# Side-chain replacements in a nanobody against YafQ

The target is the mRNA interferase YafQ from Pseudomonadota: MNSKQKKAKLPRKSDHTKQFEKDWVSLSHSGRYDMRALKNTMQLLTANDEPLPAEYKDHELNGEWADHRECHVGGDFLLIYRADDKEVVFVRAGTHSELF

The starting nanobody, numbered sequentially along its chain, is: QVQLQESGGGLVQAGGSLRLSCAASGSFSINGIAGWYRQAPGKQREFVAISFNESTAYAGSVKGRFTISRDNAKNTVYLQMNSLEPEDTAVYYCNVFNGLVDYWGQGTQVTVSA

Backbone model:
Amino acid sequence: MNSKQKKAKLPRKSDHTKQFEKDWVSLSHSGRYDMRALKNTMQLLTANDEPLPAEYKDHELNGEWADHRECHVGGDFLLIYRADDKEVVFVRAGTHSELF
Amino acid sequence: QVQLQESGGGLVQAGGSLRLSCAASGSFSINGIAGWYRQAPGKQREFVAISFNESTAYAGSVKGRFTISRDNAKNTVYLQMNSLEPEDTAVYYCNVFNGLVDYWGQGTQVTVSA
């Protein structure tokens, strides 16, 4: 995609919303979701070494979700977050129908 | 290399209780997502309990009998296991995830005799 020169970055400081905490325990209880894949995605975003790979379909959201990003943990399983160079805030996790 | 140490396992008769502890050492902190998993011989590792701050969840087979708790000052997570059944026999693993690193303990054996 871009030819921009990569620079060394520090891991982001991670944080999360109260709703993300609720989402996490609900998804874990369900047993129907790949929580390992969610952890891996969060590790990539927190480590901040590279942009997420293309298969995550990481993109900005608009409207009510301005300043948020969405990526695909797998299939219909989504992660909504905010991030800059220093921080990442995990906001929601779940299926498209649950989140929108 | 994992820096979580589980303790409190052992042999107990059905109906008994055990309290598992998982202490994190070094500069590592448990102020995040902590959980307990278990693996019986010949089976896949399965979810038991999870704590994310005030939010908790339990596997259906242990709900009402097991309680996860944490003491952030002691950097320790606990699993109180009551009304134990032979089917609870397994190696119990502690897991802590802080958004960057996913740590697992070495496991502690729990054996529940009939």

All structures and binding changes described here are computed predictions, not experimental observations.

## Glycine in place of Asn53

With glycine in place of Asn53 in CDR2, the binder likely ranks above the starting design. The asparagine hydrogen-bonds to the target's His16 and Glu21, whereas glycine only grazes Glu21. Lost bonds do not explain a gain, but glycine may relieve strain in the loop. This mutant becomes the parent, the design on which further replacements are made.

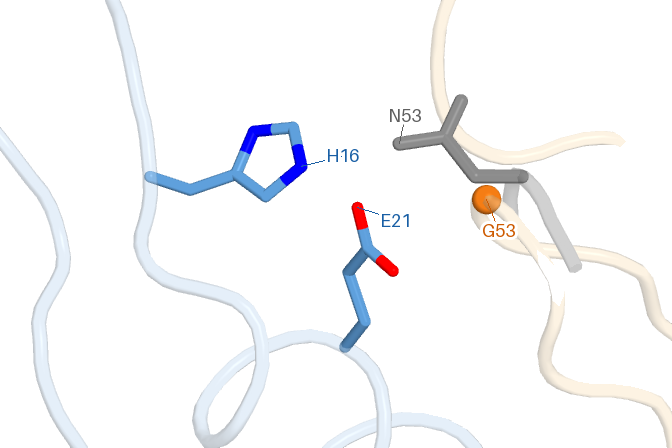
Glycine (orange) in place of Asn53 (gray), with the target's His16 and Glu21 (blue). Throughout, dashed lines are the polar contacts of just the one model drawn; a bond that most other predictions lack is treated as absent in the text.

## Asparagine in place of Ile33, methionine in place of Phe52

This mutant is predicted to lose affinity and is set aside. Position 33 in CDR1 still meets the target's Trp24, and position 52 in CDR2 still meets His16, Phe20, Glu21 and Trp24. A polar amide and a flexible chain may suit this aromatic patch less well than isoleucine and a flat ring, though either replacement could be responsible.

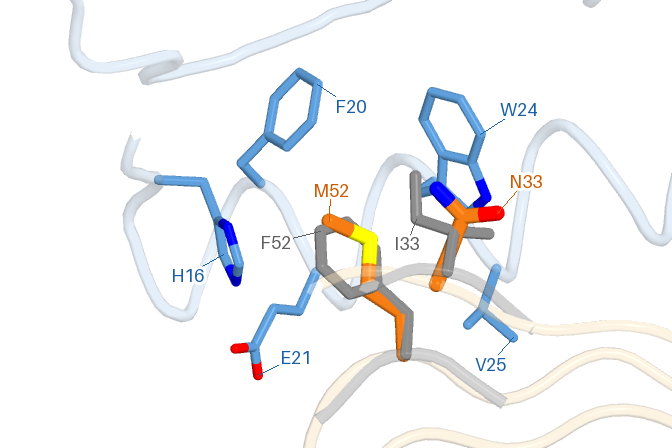
Asparagine at 33 and methionine at 52, with the target's His16, Phe20, Glu21, Trp24 and Val25.

## Isoleucine in place of Ser55, phenylalanine in place of Tyr58

These CDR2 replacements likely make the binder looser than the parent, which stays. Serine touches the target's Val25, and isoleucine also reaches Glu21 and Lys22. However, the backbone hydrogen bond from position 58 to the target's His29 disappears, and the binder's Ile50 loses contact with Val25 and Ser28. The loop may be sitting less snugly along the target helix.

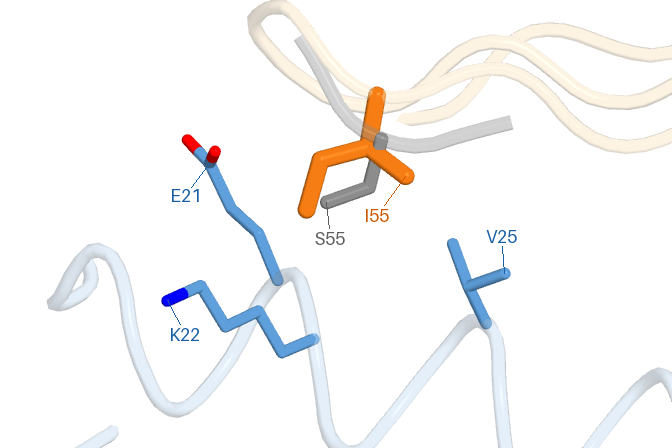
Isoleucine in place of Ser55, with the target's Glu21, Lys22 and Val25.

## Glycine in place of Ala57, asparagine in place of Gly99

Carrying these replacements, the binder forms a stronger predicted interaction than the parent. In CDR2, alanine rests against the target's Val25 and His29, while glycine only skims Val25. In CDR3, position 99 gives up its backbone hydrogen bond to the target's Thr46, and the neighboring Leu100 trades the target's Ala47 for Met42. A better seat for that leucine might help, but neither replacement can be credited alone. Both pass into the new parent.

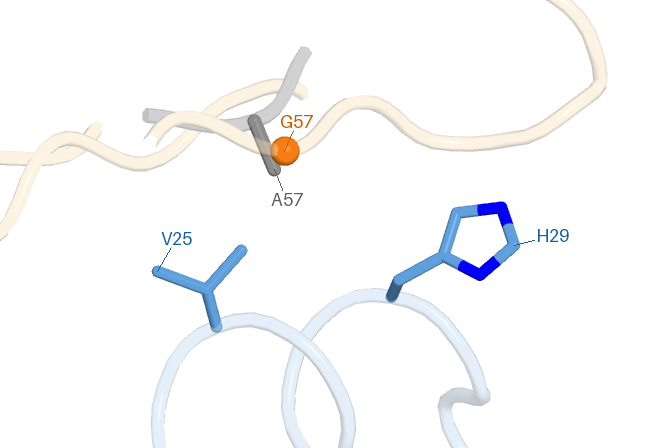
Glycine in place of Ala57, with the target's Val25 and His29.

## Tyrosine in place of Asn95

With tyrosine in place of Asn95 at the base of CDR3, predicted binding weakens. Both side chains hydrogen-bond to the target's Lys39, but the binder's Phe97 now loses Met42, and its Asp102 no longer lies snugly against Lys39. The larger ring probably disturbs its neighbors, and Asn95 is retained.

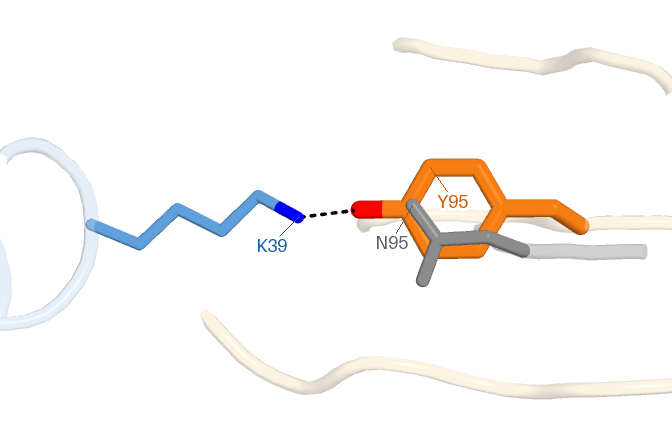
Tyrosine in place of Asn95, with the target's Lys39.

## Tyrosine in place of Gly57

With tyrosine here, the binder likely ranks far below the parent. Glycine sits just at the edge of the target's Val25, while the mutant cannot be placed reliably on the target. There may be no room for a ring so close to the helix, so glycine stays.

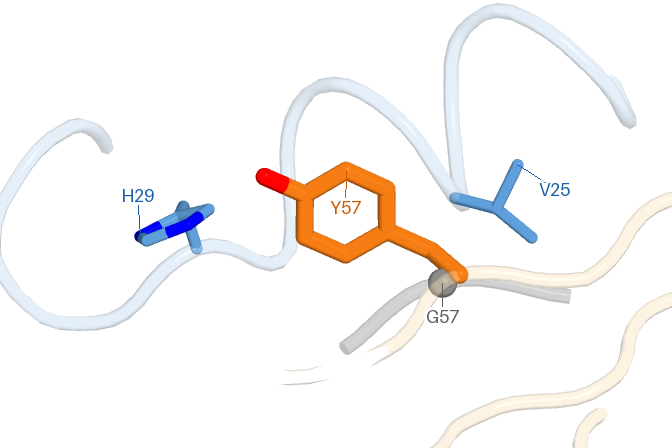
Tyrosine in place of Gly57, with the target's Val25 and His29.

## Histidine in place of Thr56, histidine in place of Asn95

This mutant is expected to lose affinity and is dropped. Position 56 in CDR2 only brushes the target's Val25 with either side chain. His95 loses the hydrogen bond to the target's Lys39, and the binder's Phe97 again parts from Met42. The echo of the tyrosine mutant suggests that rings fit poorly at 95, although His56 may contribute.

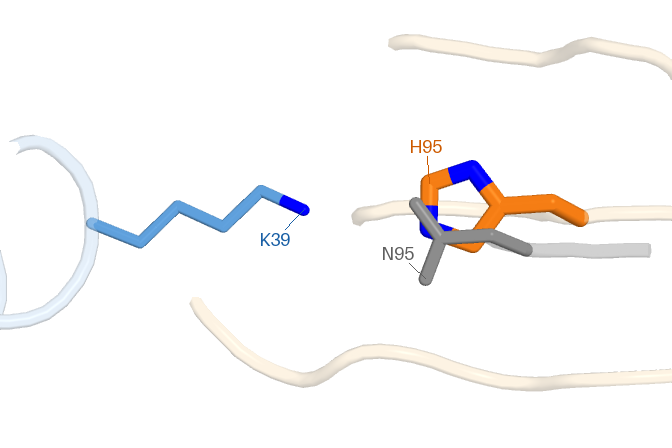
Histidine in place of Asn95, with the target's Lys39.

## Methionine in place of Ile33, tryptophan in place of Asp102

The binder is likely far looser with this pair, so the parent stands. In the parent, Ile33 leans on the target's Trp24, and Asp102 in CDR3 forms a salt bridge with Lys39. The mutant has no dependable modelled position. Exchanging the lysine's charge partner for a bulky neutral ring is a plausible cause, but methionine's share is unknown.

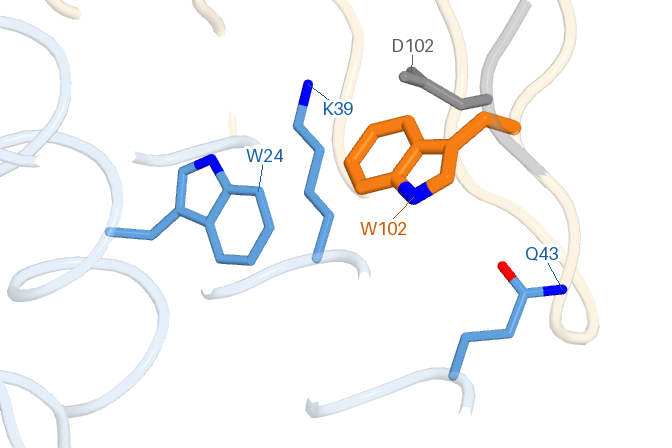
Tryptophan in place of Asp102, with the target's Trp24, Lys39 and Gln43.

## Serine in place of Asn31

Carrying serine at this CDR1 position, the binder forms a predicted interaction that roughly matches the parent's. Neither small polar residue keeps a lasting contact with the target, which probably explains the indifference. Asn31 stays.

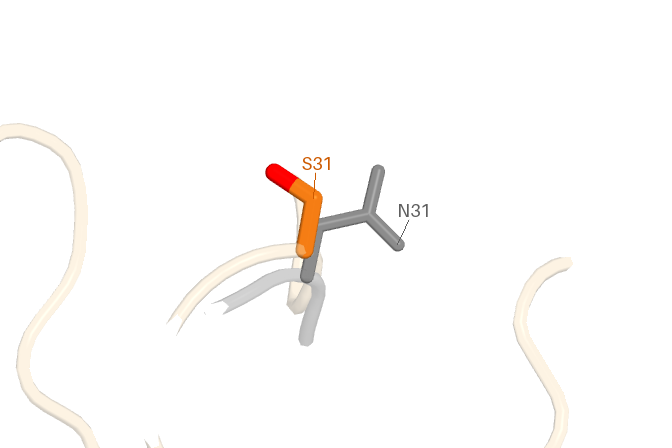
Serine in place of Asn31, with no target residue near enough to draw.

## Leucine in place of Phe28, glycine in place of Leu100

With these replacements, modelled binding weakens, and neither is kept. Position 28 in CDR1 stays clear of the target in both forms. Leu100 lies against the target's Met42, Gln43 and Thr46 and makes a backbone hydrogen bond to Gln43, whereas glycine retains only a faint touch on Gln43. Losing that nonpolar cover is the likelier cause.

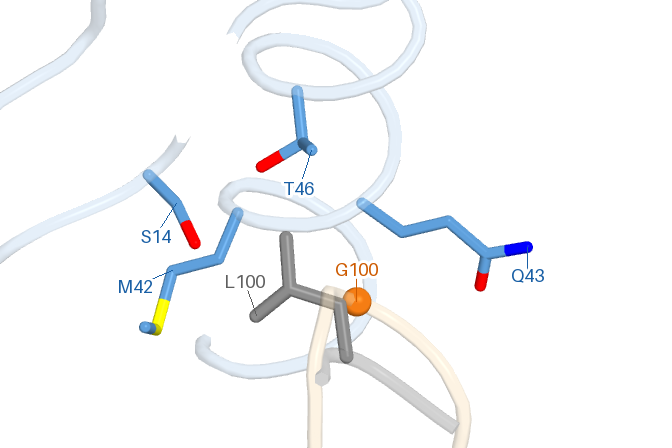
Glycine in place of Leu100, with the target's Ser14, Met42, Gln43 and Thr46.

## Aspartate in place of Asn98

With aspartate here, the binder likely ranks alongside the parent, which is retained. Although it lies in CDR3, position 98 makes no persistent target contact with either residue, so the added charge apparently finds nothing to pair with.

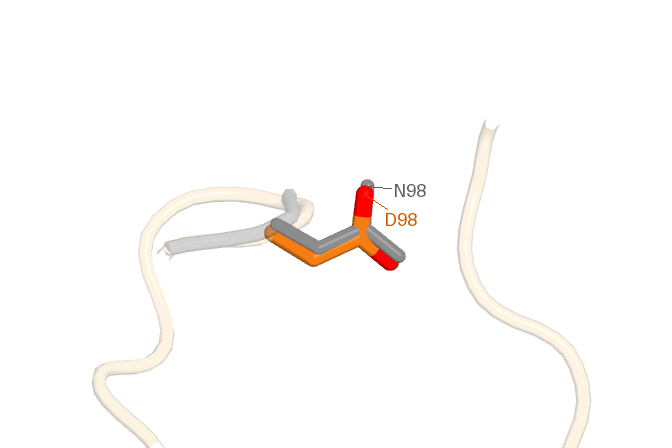
Aspartate in place of Asn98, with no target residue near enough to draw.

## Asparagine in place of Phe52, arginine in place of Tyr58

This mutant is predicted to lose much of its affinity, and its placement becomes uncertain. The parent's Phe52 nestles among the target's His16, Phe20, Glu21 and Trp24, while its Tyr58 backbone bonds to His29. A small amide is unlikely to fill the ring's place, and arginine may also unsettle CDR2. Both are discarded.

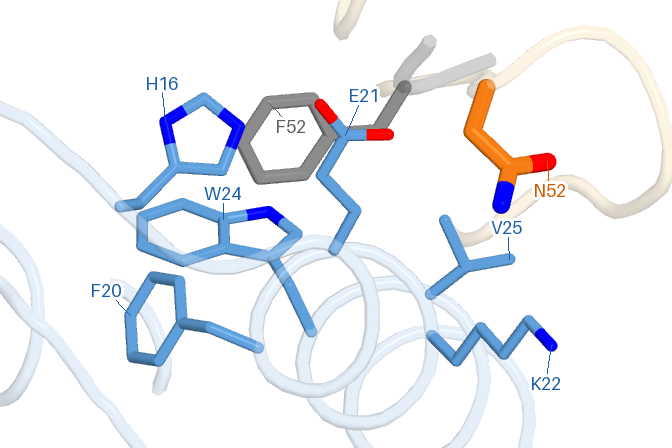
Asparagine in place of Phe52, with the target's His16, Phe20, Glu21, Lys22, Trp24 and Val25.

## Tyrosine in place of Phe52, glutamate in place of Ser55

The binder is likely far looser than the parent, and no trustworthy bound arrangement emerges. Tyrosine would add a hydroxyl where Phe52 fits against the target's Phe20 and Trp24. Glutamate would bring negative charge near the target's Glu21, where serine simply touches Val25. Either could be the obstacle, and neither is carried forward.

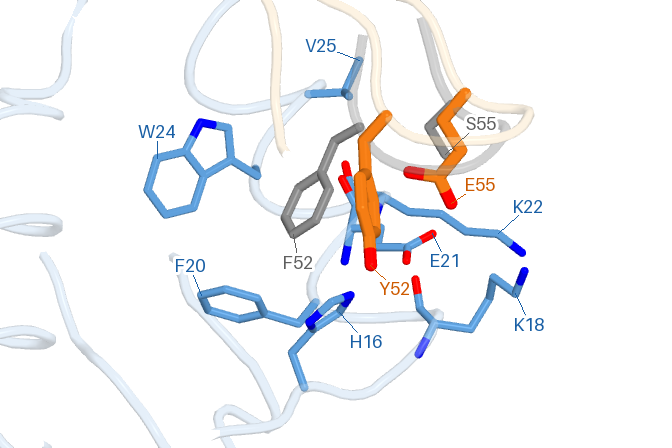
Tyrosine at 52 and glutamate at 55, laid onto the parent's pose, with target residues including His16, Phe20, Glu21, Trp24 and Val25.

## Tyrosine in place of Ile33, threonine in place of Ser55

Carrying this pair, the binder forms a far weaker predicted interaction, and the parent remains. Position 33 still meets the target's Trp24, and position 55 still meets Val25. The binder's Ile50 even gains contact with Trp24, and its Leu100 with Phe90. These contacts do not explain the drop, a reminder that touching more residues need not mean fitting better.

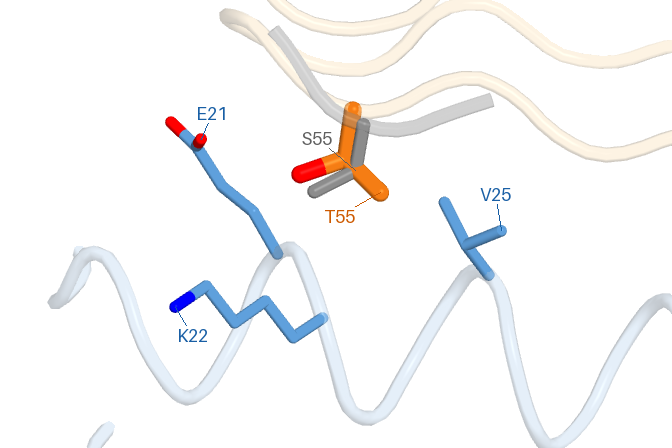
Threonine in place of Ser55, with the target's Glu21, Lys22 and Val25.

## Aspartate in place of Ile50, serine in place of Gly57

With these CDR2 replacements, predicted binding weakens sharply, and both are rejected. The parent's Ile50 covers the target's Val25 and Ser28. The mutant sits differently, with Asp50 forming salt bridges to the target's Arg36 and Lys39, and Ser57 grazing Arg36 instead of Val25. A charge at a nonpolar contact may drive the move, and the new bridges apparently do not compensate.

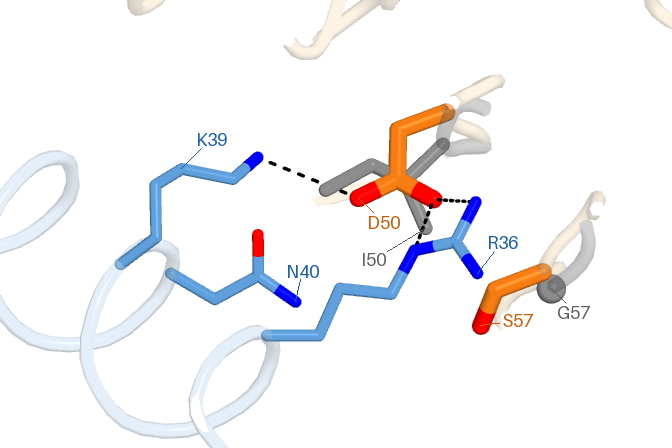
Aspartate at 50 and serine at 57, with the parent laid onto the new pose and the target's Arg36, Lys39 and Asn40.

## Asparagine in place of Ile30, asparagine in place of Ser55

With these asparagines, the binder likely ranks above the parent, and the mutant takes over that role. Position 30 in CDR1 has no stable target contact before or after. Asn55 keeps serine's contact with the target's Val25 and adds Lys22. A neutral polar group may suit this charged stretch of helix, though an indirect effect of Asn30 cannot be excluded.

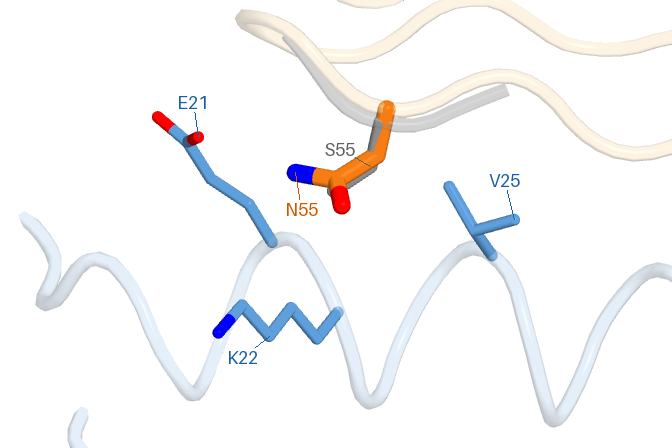
Asparagine in place of Ser55, with the target's Glu21, Lys22 and Val25.

## Valine in place of Gly32, alanine in place of Gly57

This mutant is expected to keep about the parent's affinity. Position 32 in CDR1 stays off the target, alanine restores fuller contact with the target's Val25, and the binder's Asn31 gains a hydrogen bond to His16. These additions bring no clear predicted benefit, so the parent is kept.

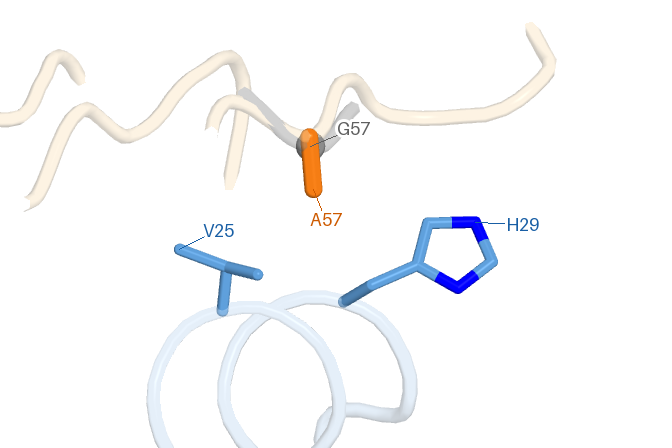
Alanine in place of Gly57, with the target's Val25 and His29.

## The resulting design and what YafQ asks of a binder

The best design carries Asn30, Gly53, Asn55, Gly57 and Asn99. It ranks far above the start in predicted binding, and its interface is modelled with confidence.

Its sequence is: QVQLQESGGGLVQAGGSLRLSCAASGSFSNNGIAGWYRQAPGKQREFVAISFGENTGYAGSVKGRFTISRDNAKNTVYLQMNSLEPEDTAVYYCNVFNNLVDYWGQGTQVTVSA

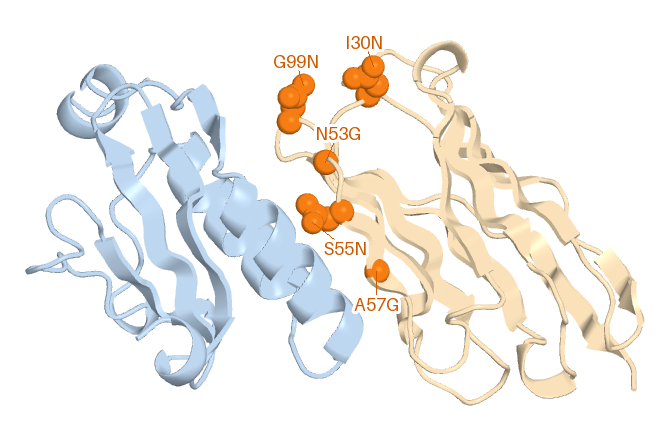
The final complex, with the target in pale blue, the binder in pale orange and side chains that differ from the start as orange spheres.

The predictions favor nonpolar side chains along the target helix bearing Trp24 and Val25. The binder's Phe52 occupies the patch formed by His16, Phe20, Glu21 and Trp24, Ile33 meets Trp24, and Ile50 covers Val25 and Ser28. The backbone of Tyr58 bonds to the target's His29, and the framework's Phe47, never varied, rests against Ser28 and His29. Around these contacts, the predictions favor glycine at binder position 53, glycine or alanine at 57, and the neutral asparagine at 55.

In CDR3, the favored arrangement pairs the target's Lys39 with a compact hydrogen-bonding Asn95 and a negatively charged Asp102. The binder's Phe97 spans the target's Trp24, Lys39 and Met42, while Leu100 supplies nonpolar bulk against Met42, Gln43 and Thr46. Binder positions 31 and 98 tolerate the conservative replacements tried.

The clearest things to avoid are tyrosine at binder positions 57 and 95, each predicted to weaken binding on its own. The predictions also disfavor charge at 50, loss of the side chain at 100, and the replacements tried at 33, 52, 58 and 102, although that evidence comes from paired changes.